Q: What is the target?

A: It is a DUF192 domain-containing protein from an unclassified member of the Actinomycetota, possibly just one domain of it. The binder is a nanobody.

Q: The target sequence is MPEVLAAFPRADILVSGETWTVVIADTPALRSQGLMGVSDLGDLDGMLFVFEADTTVGFWMKDTLIPLDVALFGAEGTLVDLLAMVPCADDPCPTYHPSGRYRYALESAPGAFEGLEPLELVVP

The starting nanobody is QVQLQESGGGLVQPGGSLRLSCAASGSTLSDYFVGWYRQAPGKQREPVAISFSEDVSYYAEPVKGRFTISRDNAQNKVYLQMNSLKPEDTAVYYCWLRHYETIPESWGQGTQVTVSS

Structure prediction before any mutation:
């Protein structure tokens, strides 16, 4: 696990019935930090962003070193949107905007969600 | 709005050390990511070190083991200890803050560091 993620809780979640080991970003500080400075996820499948209420907050890739796919889920774990994000090459960094309200965002390696139909999230 | 002022830059020989200081006013640092970025002539501004908390910091690969970021939340100051300086470290160094809950960032005016024999 990357050193910069030492403060993040680890958890297992279900993604389309499969167990993923992730870190949890469930506070403003952890969500704002995200995967900044991470060059390799190591043994993690991704980062799960957890919000206290449905949100439309966007994502940016400032100081994020690797490309990421993010799947956005409603409170019941149904897919809302799927975005492909690339490291920010030039200031200012663009913001990636969700197509609807979501409760959970799951960031992972590009292509990690391919073949998962239906793409669904269960947080135990 | 937080205002930032850097100091401690200057001319130093390769292998030398400098300590940069950043004074923040307008708020406390305890709710902020704090960091140092640098910009060399003809290059884009790049992160050097970011303190996410008192216990967790990011360092860019070229500076790992040579630079140390620290913060003094009581005095609202951020520091960058730069050891074993190389000519490649020559740049304007900027202090940076970002509140955990907002996107807007604050930048200092920059302090020049020149490493030359």
């Amino acid at each position: 696990m990357p050193e910069v993620l030492a403060a993040f809780p680890r958890a297992d979640i279900l993604v389309s019935g499969e167990t993923w080991t992730v870190v949890i970003a469930d506070t403003p500080a952890l969500r704002s930090q995200g995967l900044m400075g991470v060059s390799d996820l190591g043994d993690l499948d991704g980062m799960l962003f957890v919000f206290e209420a449905d949100t439309t907050v966007g994502f940016w890739m400032k100081d994020t070193l690797i490309p990421l796919d993010v799947a956005l889920f409603g409170a019941e774990g149904t897919l809302v949107d799927l975005l492909a994000m690339v490291p920010c090459a030039d200031d200012p960094c663009p913001t990636y905007h969700p197509s609807g309200r979501y409760r959970y965002a799951l960031e992972s390696a590009p292509g990690a969600f391919e073949g998962l139909e239906p793409l669904e999230l269960v947080v135990p | 709005q937080v205002q930032l002022q850097e100091s401690g830059g200057g001319l130093v020989q390769p292998g030398g050390s400098l300590r940069l200081s950043c004074a923040a006013s307008g708020s406390t640092l305890s709710d902020y990511f704090v960091g140092w970025y640098r910009q060399a002539p003809g290059k884009q501004r790049e992160p050097v070190a970011i303190s996410f908390s008192e216990d967790v910091s990011y360092y860019a690969e070229p500076v790992k083991g040579r630079f140390t970021i620290s913060r003094d939340n009581a005095q609202n100051k951020v520091y960058l200890q730069m050891n074993s300086l190389k000519p490649e470290d020559t740049a304007v160094y900027y202090c940076w803050l970002r509140h955990y809950e907002t996107i807007p960032e604050s930048w200092g005016q920059g302090t020049q560091v020149t490493v030359s024999s």

Where do they meet?

A: On a target helix carrying P28, A29, S32 and Q33, and on loops including V4, M36, W60, K62 and D63. Both chains are numbered sequentially, without antibody numbering. All structures and outcomes here are computed, so real binding may differ.

Q: Would F to L at position 33, with R to G at 98, mature affinity?

A: No, predicted affinity erodes. In the baseline, the best design so far, CDR1's F33 rests on target A29, S32 and Q33, while CDR3's R98 hydrogen-bonds to S32 and lies against W60. With both shortened, no reliable pose emerges.

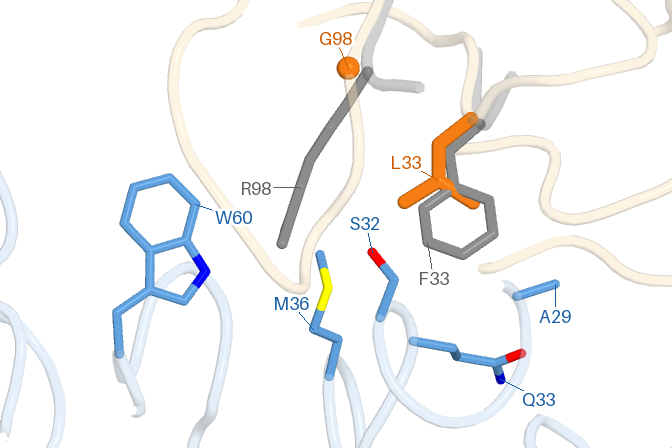
Edits at 33 and 98 overlaid on the baseline pose near target S32 and W60, with old side chains gray, new ones orange and target residues blue. Only one of the repeated predictions is pictured each time, with dashes for its possible hydrogen bonds; the discussion ignores those that don't recur across predictions.

Q: Is F to H at position 33, with F to Q at 52, deleterious?

A: Yes, it is predicted to be. CDR2's F52 covers target Q33 and M36. Making both positions polar may cost greasy contact, but the placement is too uncertain to tell.

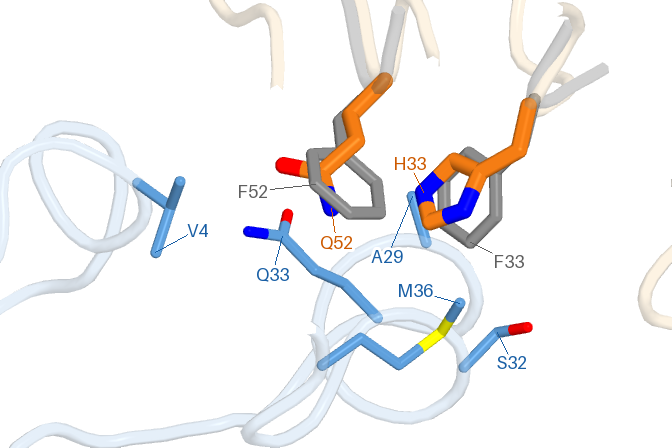
Histidine 33 and glutamine 52 overlaid on the baseline pose near target A29, Q33 and M36.

Q: How does F to H at position 33, with Y to V at 100, fare?

A: It fares worse in the prediction. CDR3's Y100 lies on target P28 and A29, so both edits alter contacts with the helix. The variant finds no convincing pose.

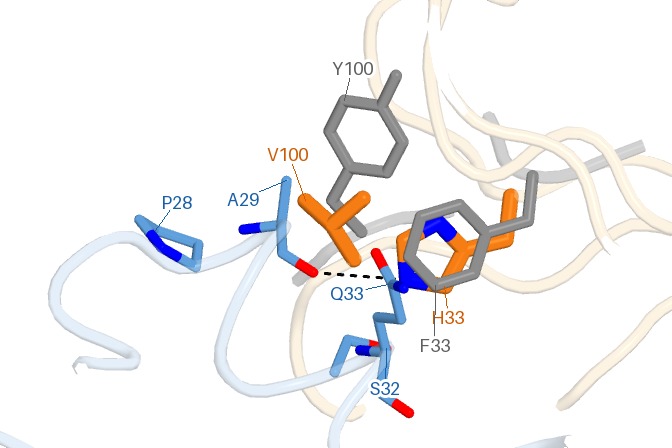
Histidine 33 and valine 100 near target P28, A29, S32 and Q33.

Q: Verdict on F to V at position 33, with Y to E at 58?

A: Detrimental, as modelled, with no dependable pose. Both edits remove rings, and CDR2's Y58 sits against target V4 and G37, which offer glutamate no charged partner. Either edit could be responsible.

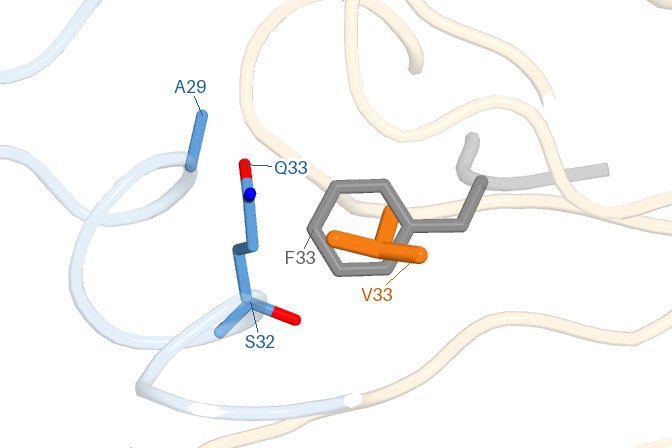
Valine 33 near target A29, S32 and Q33.

Q: Suppose someone swaps in S to V at position 53. Is that an upgrade?

A: Yes, a large predicted upgrade, and it becomes the baseline. This CDR2 serine has no steady contact, whereas valine nestles against target A7, A29 and L30 and its backbone hydrogen-bonds to Q33. Covering that nonpolar patch plausibly outweighs some lost packing on target K62 and D63.

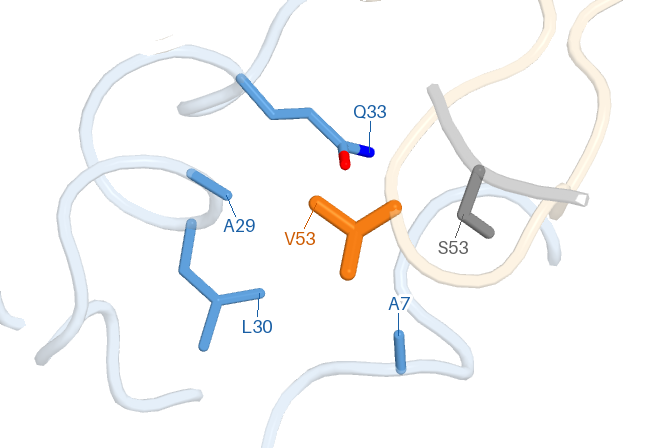
Valine 53 near target A7, A29, L30 and Q33.

Q: If the baseline acquires Y to V at position 100, which way does binding move?

A: Sharply downward, the model suggests. Valine keeps the contact with target A29 but loses tyrosine's backbone hydrogen bond to S32. Binder V53 also lets go of target A7, L30 and Q33, hinting at a wider shift.

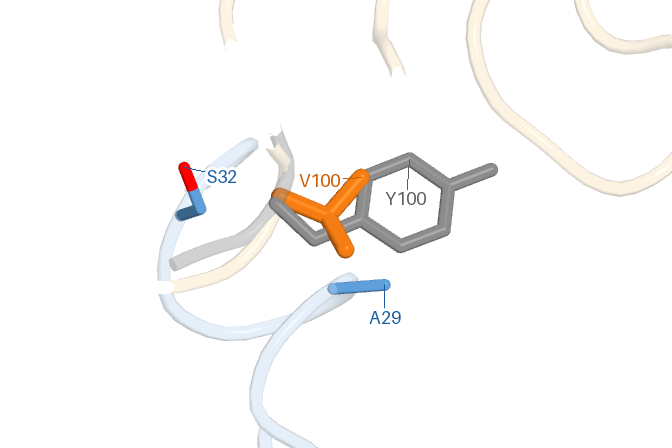
Valine 100 near target A29 and S32.

Q: Would F to H at position 33 alone mature affinity?

A: No, computed affinity erodes badly. Histidine is more polar than the phenylalanine lying on the target helix, and in this setting no trustworthy pose remains.

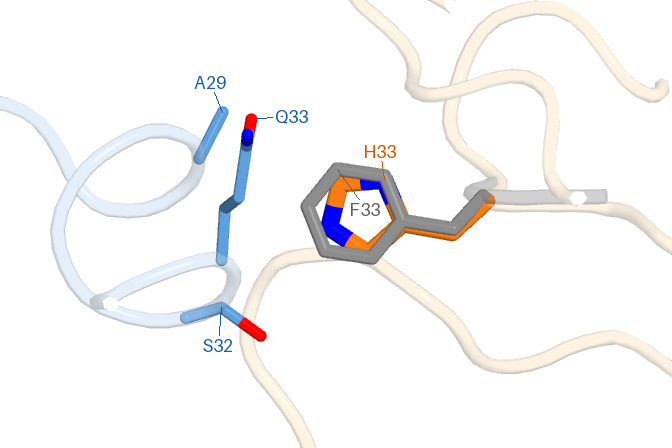
Histidine 33 overlaid on the baseline pose near target A29, S32 and Q33.

Q: Is R to L at position 98, with I to M at 103, deleterious?

A: No, it is predicted to be advantageous, and both edits join the baseline. Leucine gives up arginine's hydrogen bond to target S32 but stays on W60. Methionine reaches S32 and W60, where CDR3's isoleucine makes no steady contact. Nonpolar chains probably suit the tryptophan, though neither edit can be credited alone. Packing on target K62 and D63 returns, while binder V53 loses its hold on A7, L30 and Q33.

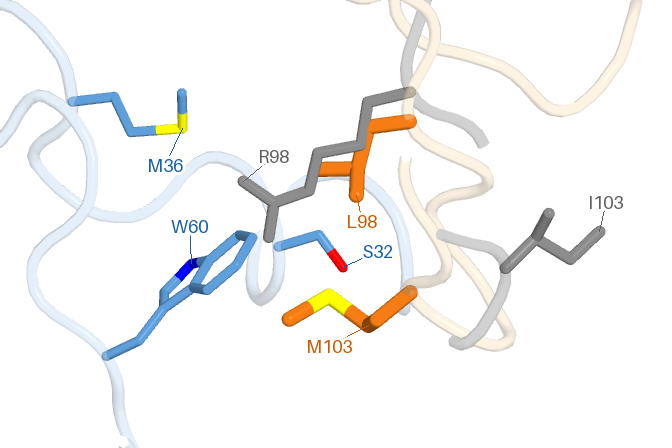
Leucine 98 and methionine 103 near target S32, M36 and W60.

Q: How does Y to R at position 100, with E to V at 105, fare?

A: Far worse in the prediction, with no credible pose. CDR3's E105 touches target W60 and forms a salt bridge with K62, which valine cannot make. Arginine meanwhile brings charge toward the target's nonpolar P28 and A29.

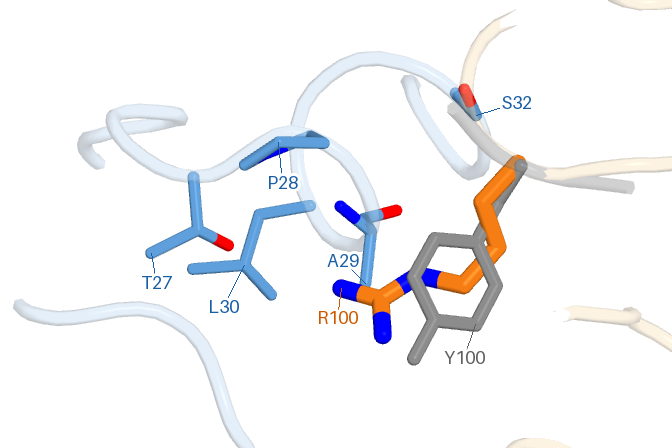
Arginine 100 overlaid on the baseline pose near target P28, A29 and S32.

Q: Verdict on F to H at position 33, with Y to V at 100, on this baseline?

A: Beneficial, as modelled, and both are kept. Histidine preserves the ring's packing and adds hydrogen bonds to target S32 and the A29 backbone. Valine still covers P28 and A29, though the backbone bond to S32 goes, and binder W96 gains target M36. These edits hurt earlier baselines, together and singly, so their value seems to depend on their neighbours, perhaps binder L98 and M103.

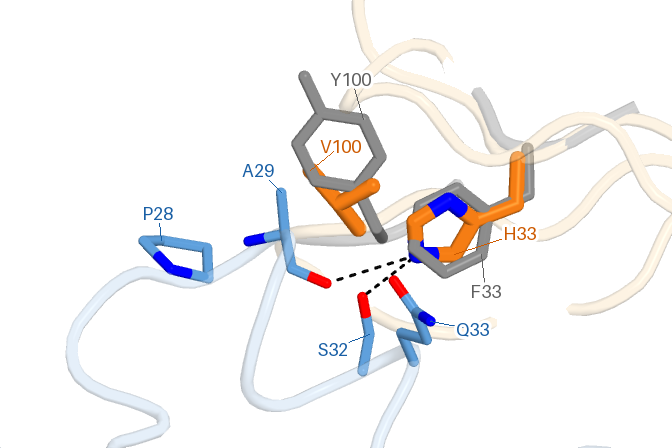
Histidine 33 and valine 100 near target P28, A29, S32 and Q33.

Q: Suppose someone swaps in F to T at position 52. Is that an upgrade?

A: No, a steep predicted downgrade, and the pose becomes uncertain. Threonine is probably too small to span target Q33 and M36 as the ring does.

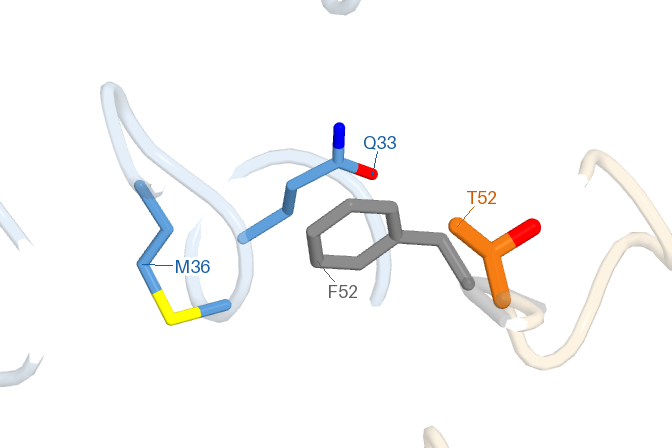
Threonine 52 near target Q33 and M36.

Q: If the baseline acquires E to V at position 54, which way does binding move?

A: Upward, the model suggests, so the edit is carried forward. This CDR2 glutamate touches target A7, A29 and L30 and hydrogen-bonds to the L30 backbone, while valine touches only A7. The contacts don't explain the gain, though removing charge from a nonpolar patch may help.

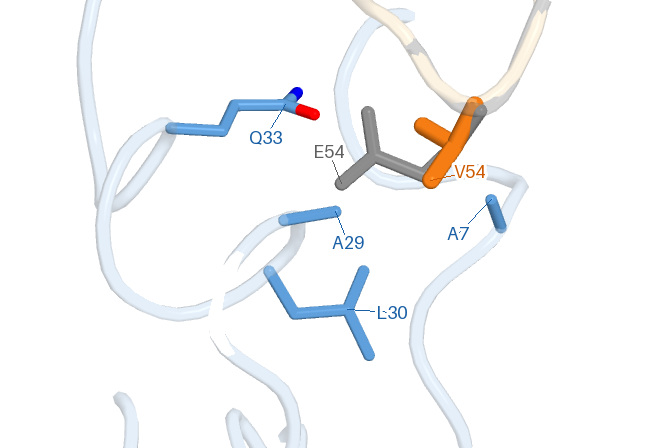
Valine 54 near target A7, A29, L30 and Q33.

Q: Would S to T at position 57 mature affinity?

A: No, predicted affinity stays about flat, and serine remains. Either residue only grazes target V4 from CDR2. Binder V54 gains contact with target L30, to no evident benefit.

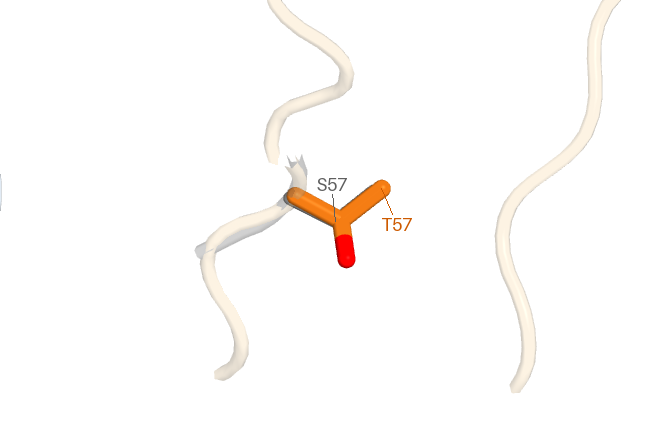
Threonine 57, with no target residue close enough to draw.

Q: Is V to I at position 54, with V to P at 100, deleterious?

A: Yes, according to the prediction. Isoleucine reaches target L30 as well as A7, but proline keeps only P28 and leaves A29. Binder H33 loses its bond to the A29 backbone and its packing on S32. Proline's rigidity may be the cause, but the edits aren't separated.

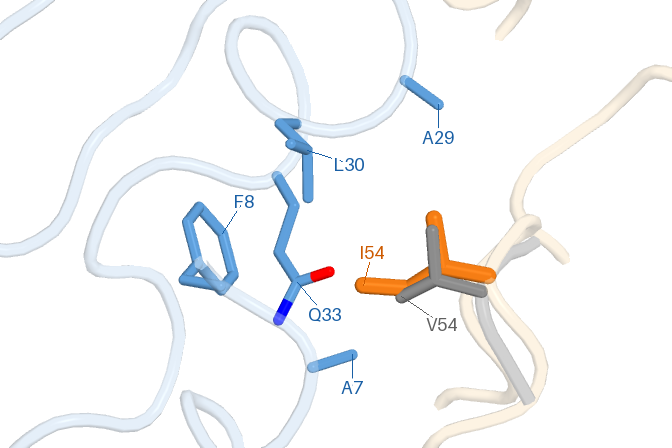
Isoleucine 54 near target A7, A29 and L30.

Q: How does F to L at position 52, with Y to T at 58, fare?

A: Much worse, as computed. Leucine keeps target Q33 but misses M36, and threonine keeps V4 but misses G37. Binder W96 also leaves M36. The smaller side chains seem to leave this loop uncovered.

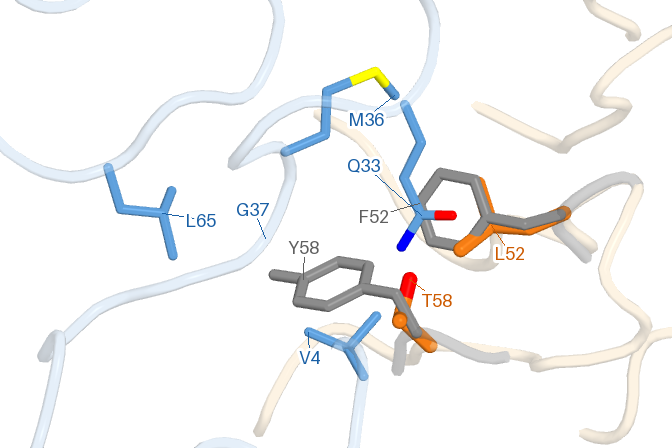
Leucine 52 and threonine 58 near target V4, Q33, M36 and G37.

Q: Verdict on F to Y at position 52?

A: Detrimental in the prediction. Tyrosine touches the same target Q33 and M36, so the contacts give no explanation. Its hydroxyl may be awkward to accommodate.

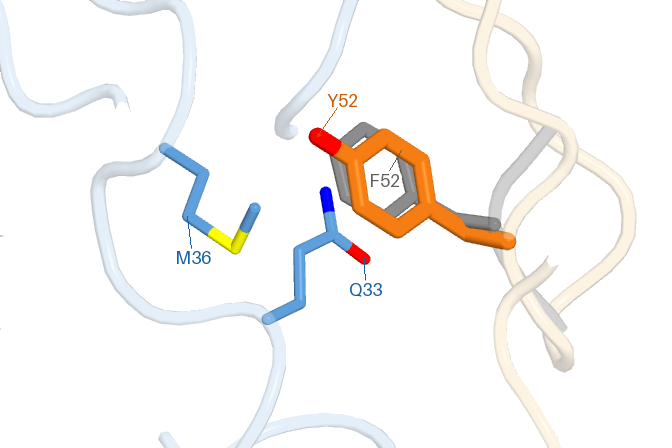
Tyrosine 52 near target Q33 and M36.

Q: Suppose someone swaps in F to H at position 52, with V to L at 100. Is that an upgrade?

A: No, a large predicted downgrade, with no reliable pose. Histidine puts polarity beside target M36, and leucine changes the shape resting on P28 and A29. Either could be at fault.

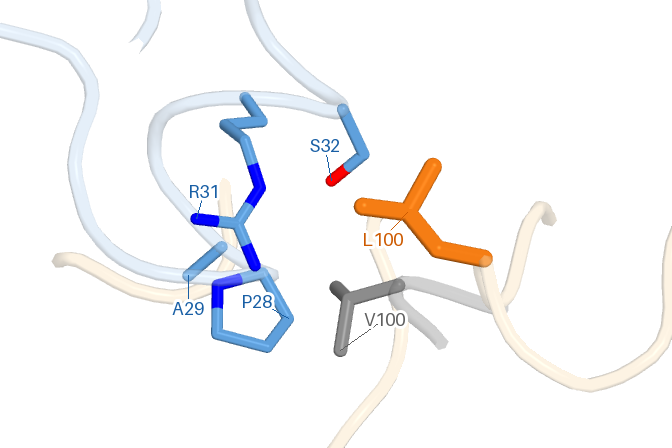
Leucine 100 overlaid on the baseline pose near target P28, A29 and S32.

Q: Which design is best overall?

A: The one carrying H33, V53, V54, L98, V100 and M103. It is predicted to bind far better than the start, with a confidently modelled interface. Its sequence is QVQLQESGGGLVQPGGSLRLSCAASGSTLSDYHVGWYRQAPGKQREPVAISFVVDVSYYAEPVKGRFTISRDNAQNKVYLQMNSLKPEDTAVYYCWLLHVETMPESWGQGTQVTVSS

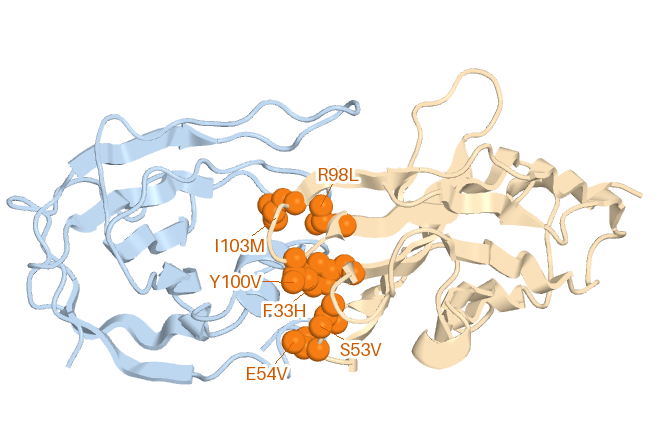
The final complex, with the target pale blue, the binder pale orange and side chains differing from the start as orange spheres.

Q: What does this target want from a binder?

A: The predictions favor nonpolar cover with a few well-placed polar contacts. That means phenylalanine at binder position 52 on target Q33 and M36, valines at 53 and 54 by A29 and A7, and leucine 98 with methionine 103 around W60 and S32. With leucine and methionine present, they favor histidine 33 hydrogen-bonding to the helix, paired with valine 100 on P28 and A29.

The favored design also keeps binder Y58 on target V4 and G37, W96 on M36 and K62, and E105 paired with K62. Framework Y37, Q44 and R45 make polar contacts with target D63, D90 and D91.

The predictions argue against replacing F52, even with tyrosine, and against introducing H33 or V100 without their supporting neighbours. Shrinking Y58, removing E105's charge, and placing arginine, proline or leucine at 100 also look risky, though each appears only alongside another edit.